The target is a hydrolase from Liquorilactobacillus.

Target sequence: MIIAVDFDGTLCSEAYPNIGKKNVKLFNALIYLREKGHKLILWTCRNGQLLRQAENWCSNNGLYFDAVNENLPEVLKIYTGVDSRKISYDILIDDKNINIKDLNSLSTKRIKEYILNKNQYSVMIPLRGLLSDNGQQYLSYKDGKYFACSYRDSLKQEFTQSELNDIPEAFKPFIPRFLGDDKI

Starting minibinder sequence: MSKEEYKRRREEALKLLRKYARKGKLSKETRELIRLLIANLEGGPGDDDIPEENLEFVEEQIERLKERIKRE

In silico complex, binder last:
């Protein structure tokens, strides 16, 4: 199996041109799959020195690739050495992606809305007007449940605009109109 | 906090919030706050540390809510 993997926002959190927090679970899964004979392609917009930094960072963390921003040699043999800008793979792992299956039940109108709202940045959501001795209360999610809580690394507290459409109705009046509307 | 104490305080808070929710002369903002606090307790996580903060936050808001309801 040929697995193409993006770097920024996928193997690490989004911090370009710096390298963000390591995606430990994904690293461990990919290391295991490569040891089982699967092929990995690093598929990234990084180039030059920034690409070398990303490659070195991956190898220093035990993750190696069979190709970087190019087709595997075995694929090139099938095309008699002719190549295109797009690589061939069986599956892509990327944070900026739409799976065609996500669109199957949507109307044309809903597809347009889905595309335009996909990959919005996640931000922390301070809940409006709630005074607390424990400090700023944020929209929080864990184990299928939403609640107000102070900042904690163990909680999902960053949400995209699209994700906010799916929260319980009881929390919606407390969502700021603008993400910069803070009462810290 | 023991599991038993948490369950007692949570149940007491929910009982009081549901009582307030049935009052007929509350502002929209007060009603929205009551709904949030009920949802906050019903939706809270199973982690012991987080449930305690969640409960303390709701109890704090209930004390403020009592004064607010008196003025309405």
């Amino acid at each position: 199996m040929i697995i193409a993997v993006d770097f920024d926002g996928t193997l690490c959190s989004e911090a370009y041109p710096n390298i963000g927090k390591k995606n430990v679970k994904l690293f461990n899964a990919l290391i295991y799959l490569r040891e089982k004979g699967h092929k990995l392609i690093l598929w990234t917009c990084r180039n030059g020195q920034l690409l070398r930094q990303a490659e070195n960072w991956c190898s220093n963390n035990g993750l190696y690739f069979d190709a970087v921003n190019e087709n595997l040699p075995e694929v090139l043999k099938i095309y008699t050495g002719v190549d295109s800008r797009k690589i061939s793979y069986d599956i892509l792992i990327d944070d900026k992606n739409i799976n065609i299956k996500d669109l199957n039940s949507l109307s044309t109108k809903r597809i347009k809305e889905y595309i335009l709202n996909k990959n919005q940045y996640s931000v922390m959501i301070p809940l409006r007007g709630l005074l607390s001795d424990n400090g700023q209360q944020y929209l929080s999610y864990k184990d299928g449940k939403y609640f107000a809580c102070s900042y904690r690394d163990s909680l999902k507290q960053e949400f995209t605009q699209s994700e906010l459409n799916d929260i319980p109705e009881a929390f919606k009046p407390f969502i700021p109109r603008f993400l910069g509307d803070d009462k810290i | 906090m023991s599991k038993e104490e948490y369950k007692r305080r949570r149940e007491e808070a929910l009982k009081l919030l549901r009582k307030y929710a049935r009052k007929g002369k509350l502002s929209k903002e007060t009603r929205e706050l009551i709904r949030l606090l009920i949802a906050n307790l019903e939706g809270g996580p199973g982690d012991d540390d987080i449930p305690e903060e969640n409960l303390e936050f709701v109890e704090e808001q209930i004390e403020r809510l009592k004064e607010r309801i008196k003025r309405e």

All structures and binding effects here are computed predictions that only experiments could confirm.

The first variant makes two binder mutations, K19->R in helix 1 and G46->D in the loop between helices 2 and 3. Neither original residue keeps contact with the target. Predicted affinity is essentially unchanged, so the starting design remains the running best. The replacements also stay clear of the target, which probably explains the indifference.

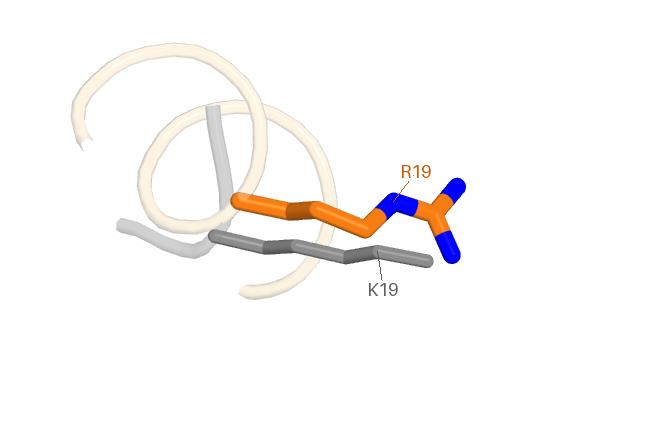
K19->R, with the old side chain gray and the new one orange; target residues, blue in close-ups, are too distant to appear. Only one of the repeated predictions is pictured each time, with dashes for its possible hydrogen bonds; the text follows the consensus of the predictions, so the two can differ.

E32->L, R35->K and E60->I come next. E32 rests on target P173 and F174, R35 grazes target A170, and E60, in helix 3, hydrogen-bonds to target S132 and the D133 backbone. This variant scores below the running best. L32 and K35 preserve their contacts, but I60 disengages, making the lost hydrogen bonds a plausible cause.

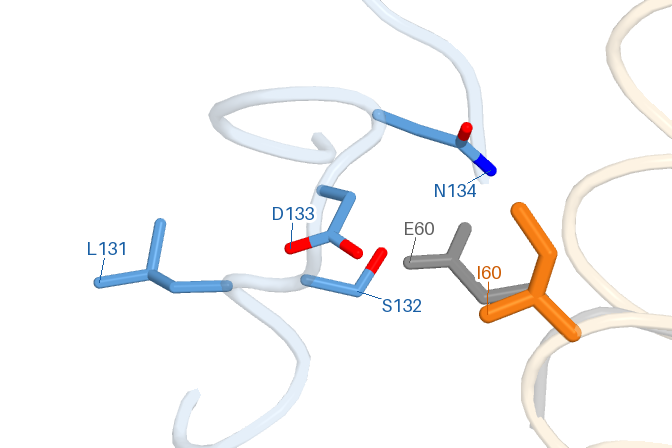
E60->I beside target L131, S132, D133 and N134.

Another variant combines L36->D and N40->Q in helix 2 with P45->G in the loop. L36 nestles against target L130, F171 and F174; N40 touches target F147 and hydrogen-bonds to the A148 backbone; P45 lies against target K142 and F147. Predicted affinity falls sharply. No reliable binding arrangement emerges, perhaps because aspartate puts a charge into a hydrophobic patch.

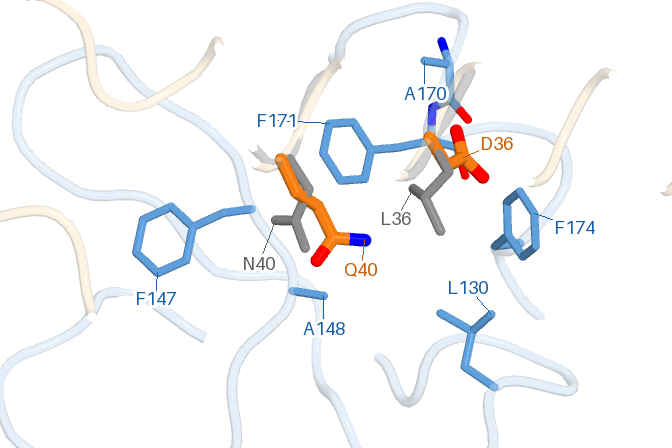
L36->D and N40->Q, overlaid on the earlier pose, near target L130, F147, A148, F171 and F174.

G46->D returns alongside N54->I in helix 3. G46 has no lasting target contact, and N54 only brushes target A148. The pair is predicted to boost binding and becomes the running best. I54 now presses against target F147, while D46 finds no partner. Since G46->D appeared earlier in a neutral variant, the new hydrophobic contact is the likelier contributor.

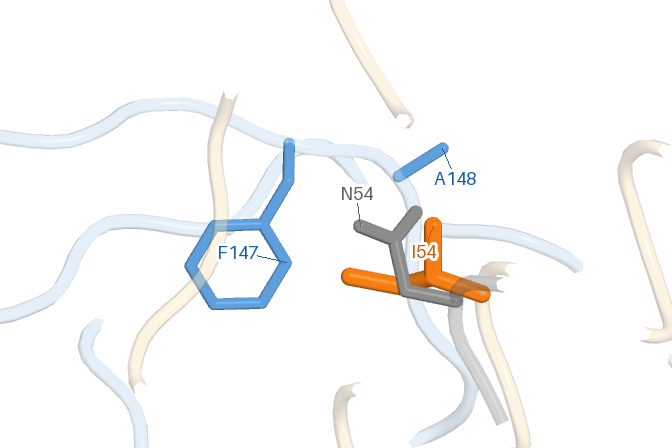
N54->I with target F147 and A148.

On that background, L36->W changes the leucine facing target L130, F171 and F174, and P45->M changes the proline against target K142 and F147. The result is a large predicted loss. W36 additionally reaches target L127 and A148, while M45 retains only F147. Extra contacts do not guarantee a better fit: tryptophan may crowd the patch, or the loop may miss proline's rigidity.

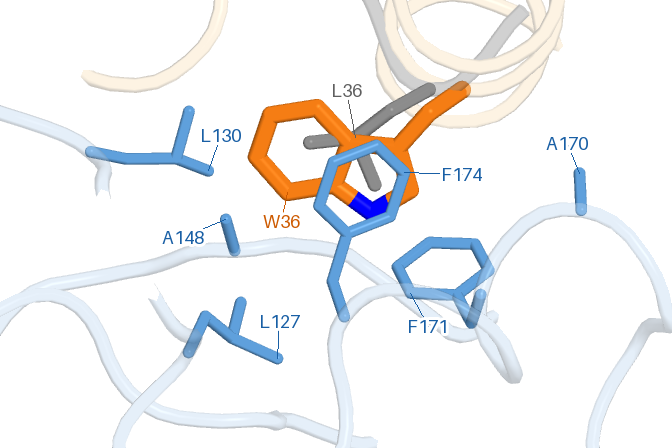
L36->W among target L127, L130, A148, F171 and F174.

A39->D, E56->I and Q61->R arrive together. A39 touches target F171, E56 skims target N134, and Q61 hydrogen-bonds to the backbone of target L131. The variant scores far below the running best, and its placement on the target is uncertain. A carboxylate beside the aromatic ring of F171 is one suspect, though the other mutations could contribute.

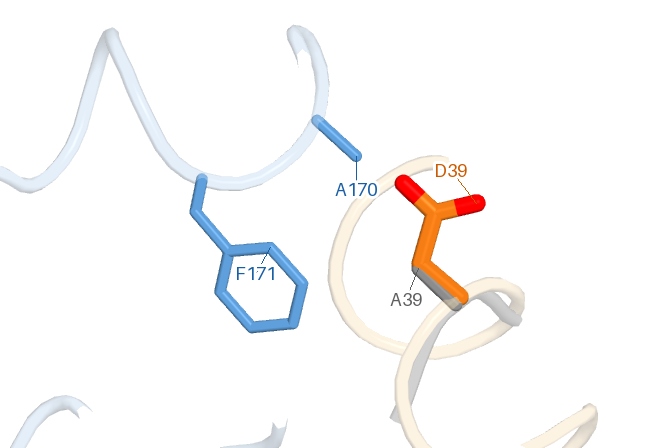
A39->D, overlaid on the earlier pose, beside target A170 and F171.

Within helix 2, the next mutations are E32->V, R35->N and N40->Q. E32 contacts target P173 and F174, R35 grazes target A170, and N40 meets target F147 and A148, bonding to the latter's backbone. Predicted affinity falls steeply. The replacements keep those contacts, although binder A39 loses target F171 and binder P45 loses target K142. The longer glutamine might displace its neighbors, but the contacts hardly explain so large a loss.

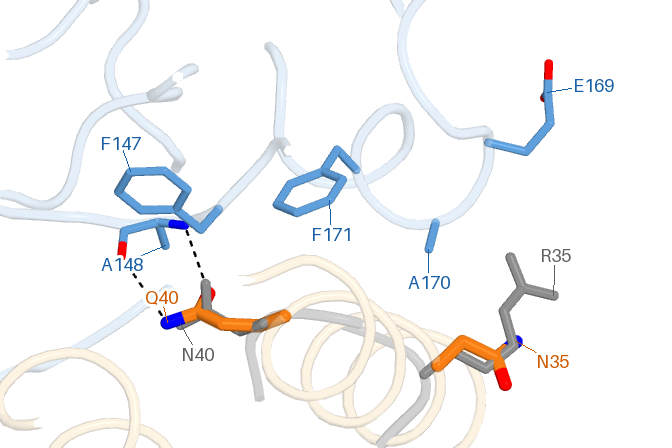
N40->Q and R35->N near target F147, A148, E169, A170 and F171.

L33->F is paired with E53->K. L33 sits at the fringe of target L130 and F174, while E53 hydrogen-bonds to target S150 and forms a salt bridge with R152. Together the mutations are predicted to diminish binding. F33 makes fuller contact with both hydrophobic residues, but K53 forfeits the polar bonds. Placing a positive charge near target R152 probably outweighs any packing benefit.

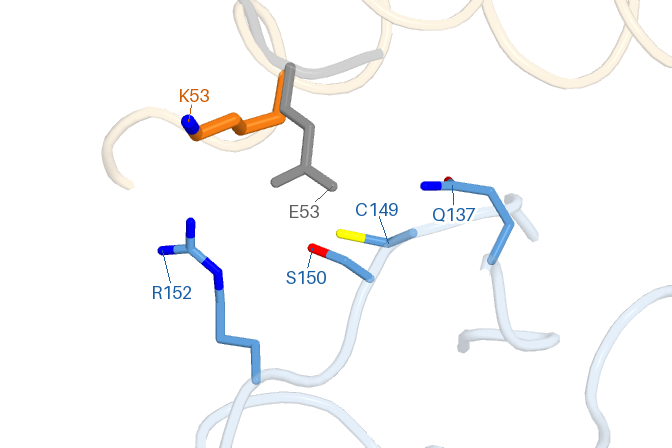
E53->K with target Q137, C149, S150 and R152.

E32->H, N40->M and E60->M alter the residue on target P173 and F174, the hydrogen-bond partner of target A148, and the partner of target S132 and D133, respectively. A predicted loss follows. H32 keeps its contacts and both methionines touch the target, but the hydrogen bonds disappear, as does a salt bridge from binder R64 to target D133. Nonpolar contact seems a poor substitute at these sites.

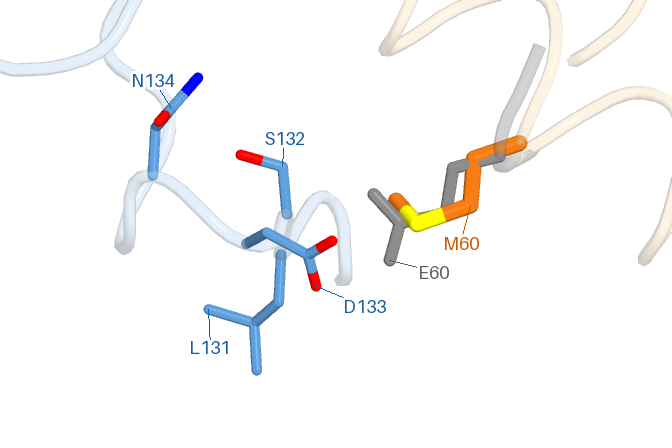
E60->M alongside target L131, S132, D133 and N134.

L36->H, D47->N and R64->I span helix 2, the loop and helix 3. L36 covers target L130, F171 and F174, and D47 forms a salt bridge with target K142 while lying near the like-charged D143. R64 leans on target L131, hydrogen-bonds to its backbone and pairs with target D133. Predicted affinity falls a long way. The variant cannot be placed on the target with confidence, so its contacts are unknown. A polar histidine in the hydrophobic patch and the removal of two salt-bridging charges could each play a part.

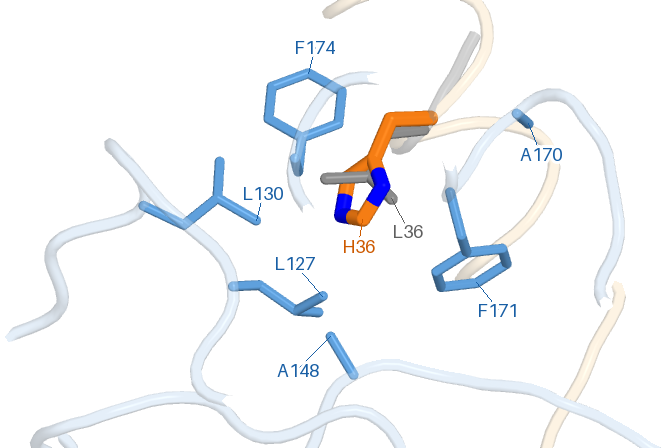
L36->H near target L127, L130, A148, F171 and F174.

L36->A shortens the side chain on target L130, F171 and F174, while E56->F replaces a glutamate that just reaches target N134. Predicted affinity falls. A36 holds on to F174 alone, and F56 makes no stable contact. Alanine likely leaves the hydrophobic patch underfilled.

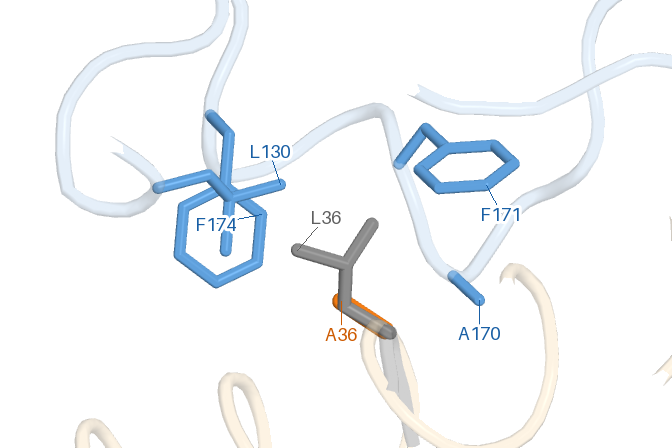
L36->A facing target L130, A170, F171 and F174.

The next variant carries E32->D, P51->A and E56->R. E32 lies on target P173 and F174, P51 in helix 3 has no regular partner, and E56 skims target N134. The variant scores above the running best and takes its place. D32 keeps the same contacts, A51 and R56 stay off the target, and binder D46 gains a salt bridge to target K145 as a few other contacts lapse. Removing proline may let the nearby loop settle differently, but no single mutation can be credited.

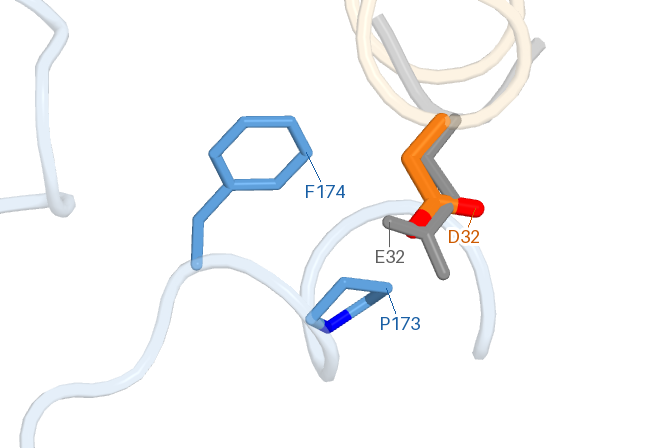
E32->D next to target P173 and F174.

L36->F and I54->L each exchange one hydrophobic side chain for another. L36 sits among target L130, F171 and F174, and I54 rests on target F147. This brings a predicted gain, and the variant becomes the running best. F36 keeps the leucine's partners and extends to target L127, while L54 stays on F147. Elsewhere, binder E53 adds a hydrogen bond to target N134, and binder N40 shifts its packing from target F147 and A148 to F171. Phenylalanine may fill the patch more fully than leucine without the bulk of tryptophan, although the change at 54 could share the credit.

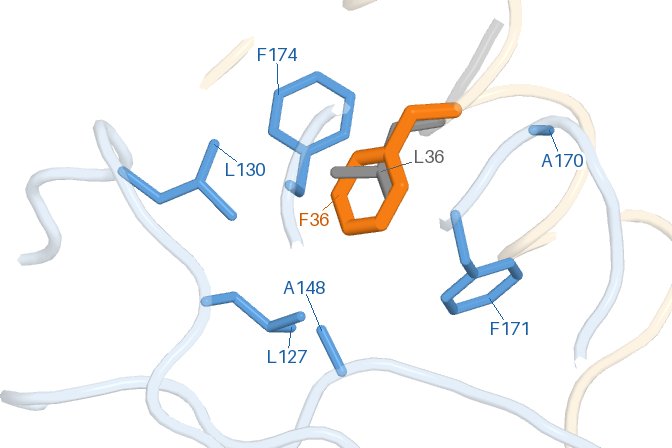
L36->F among target L127, L130, A148, F171 and F174.

From there, L33->F and F36->I move the aromatic ring one turn along helix 2. Beforehand, L33 touches target F174, and F36 spans target L127, L130, F171 and F174. The rearrangement is predicted to diminish binding. F33 meets L130 instead of F174, and I36 no longer reaches L127. A ring at 33 apparently cannot make up for a smaller, branched side chain at 36.

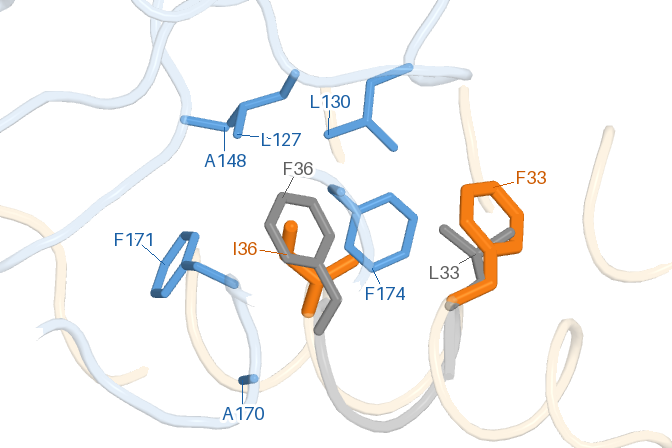
F36->I and L33->F with target L127, L130, F171 and F174.

R35->Q accompanies P45->G. R35 has only glancing contact with target A170, and P45 lies against target F147. The pair scores below the running best. Q35 remains just as peripheral, while G45 lets go of the target. Glycine offers no side chain to cover F147 and makes a loop more flexible, and either effect could account for the loss.

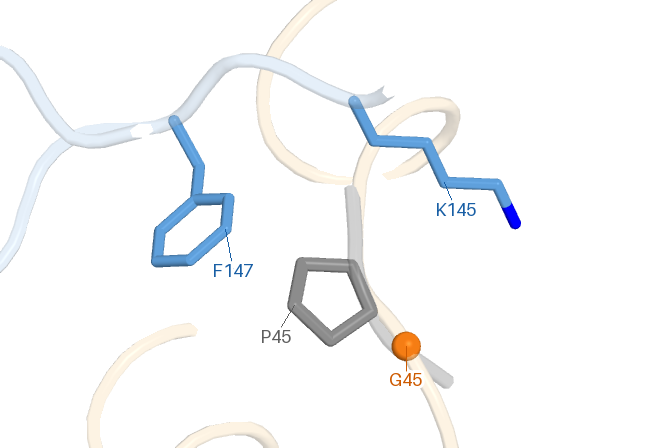
P45->G beside target K145 and F147.

F36->L, E53->V and L54->T are tried together. F36 contacts target L127, L130, F171 and F174; E53 hydrogen-bonds to target N134 and S150 and pairs with R152; L54 rests on target F147. The predicted loss is large. L36 falls short of target L127, V53 merely brushes target C149 and R152, and T54 touches target F147 and C149. Losing the polar bonds of E53 is a likely cause, in line with the earlier lysine variant, though the smaller side chains at 36 and 54 may add to it.

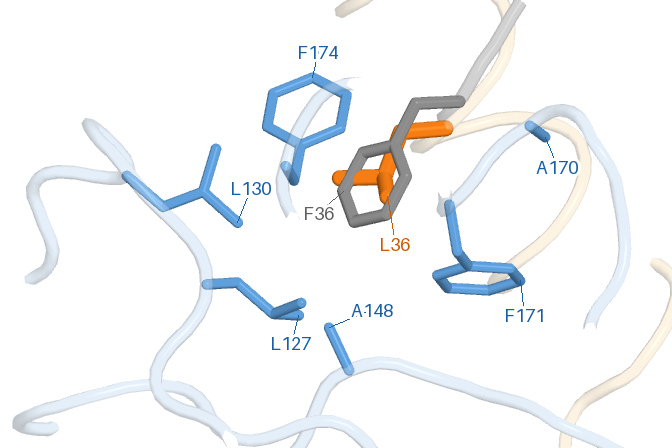
F36->L facing target L127, L130, A148, F171 and F174.

F36->L is also combined with N40->R. F36 occupies the patch of target L127, L130, F171 and F174, while N40 touches target F171 and hydrogen-bonds to the A148 backbone. Predicted affinity falls markedly. L36 again gives up L127, and R40 lies against target F147 without the backbone bond. Arginine is probably too long for a site that suits asparagine, as glutamine and methionine may have been, but its effect cannot be separated from that of F36->L.

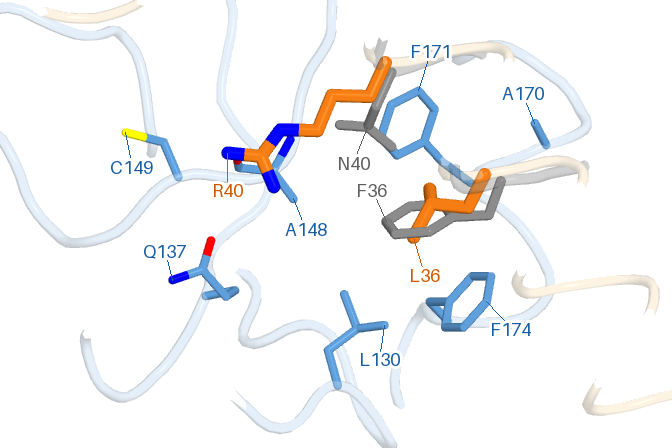
F36->L and N40->R near target L130, Q137, A148, C149, F171 and F174.

The best design overall is the variant that introduced L36->F and I54->L, and it scores far above the starting minibinder. Relative to the start, it carries E32->D, L36->F, G46->D, P51->A, N54->L and E56->R.

Final sequence: MSKEEYKRRREEALKLLRKYARKGKLSKETRDLIRFLIANLEGGPDDDDIAEELLRFVEEQIERLKERIKRE

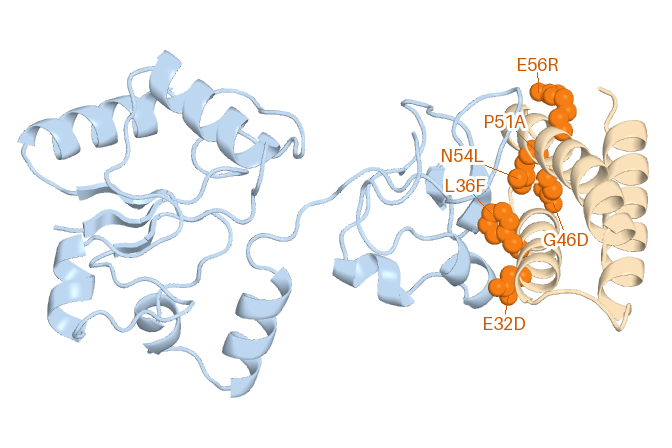
The whole final complex, with the target pale blue, the binder pale orange and the side chains that differ from the start as orange spheres.

For this target, the predictions favor a binder that covers two hydrophobic areas and keeps its polar bonds around them. Binder position 36 faces the first area, target L127, L130, F171 and F174, and appears best served by phenylalanine, with leucine workable. Variants with alanine, isoleucine, tryptophan, histidine or aspartate there all score lower, though each carries other mutations too. The second area centers on target F147, where the predictions favor proline at binder position 45 and leucine or isoleucine at 54, alongside the unchanged I50.

Among the polar positions, they favor asparagine at 40 for the backbone of target A148, glutamate at 53 for target S150 and R152, and glutamate at 60 for target S132 and the D133 backbone. Binder Q61 and R64 complete that edge against target L131. The modelled results argue against putting acidic residues at 36 or 39, bringing a positive charge to 53, lengthening the side chain at 40, or trading these hydrogen bonds for nonpolar contact.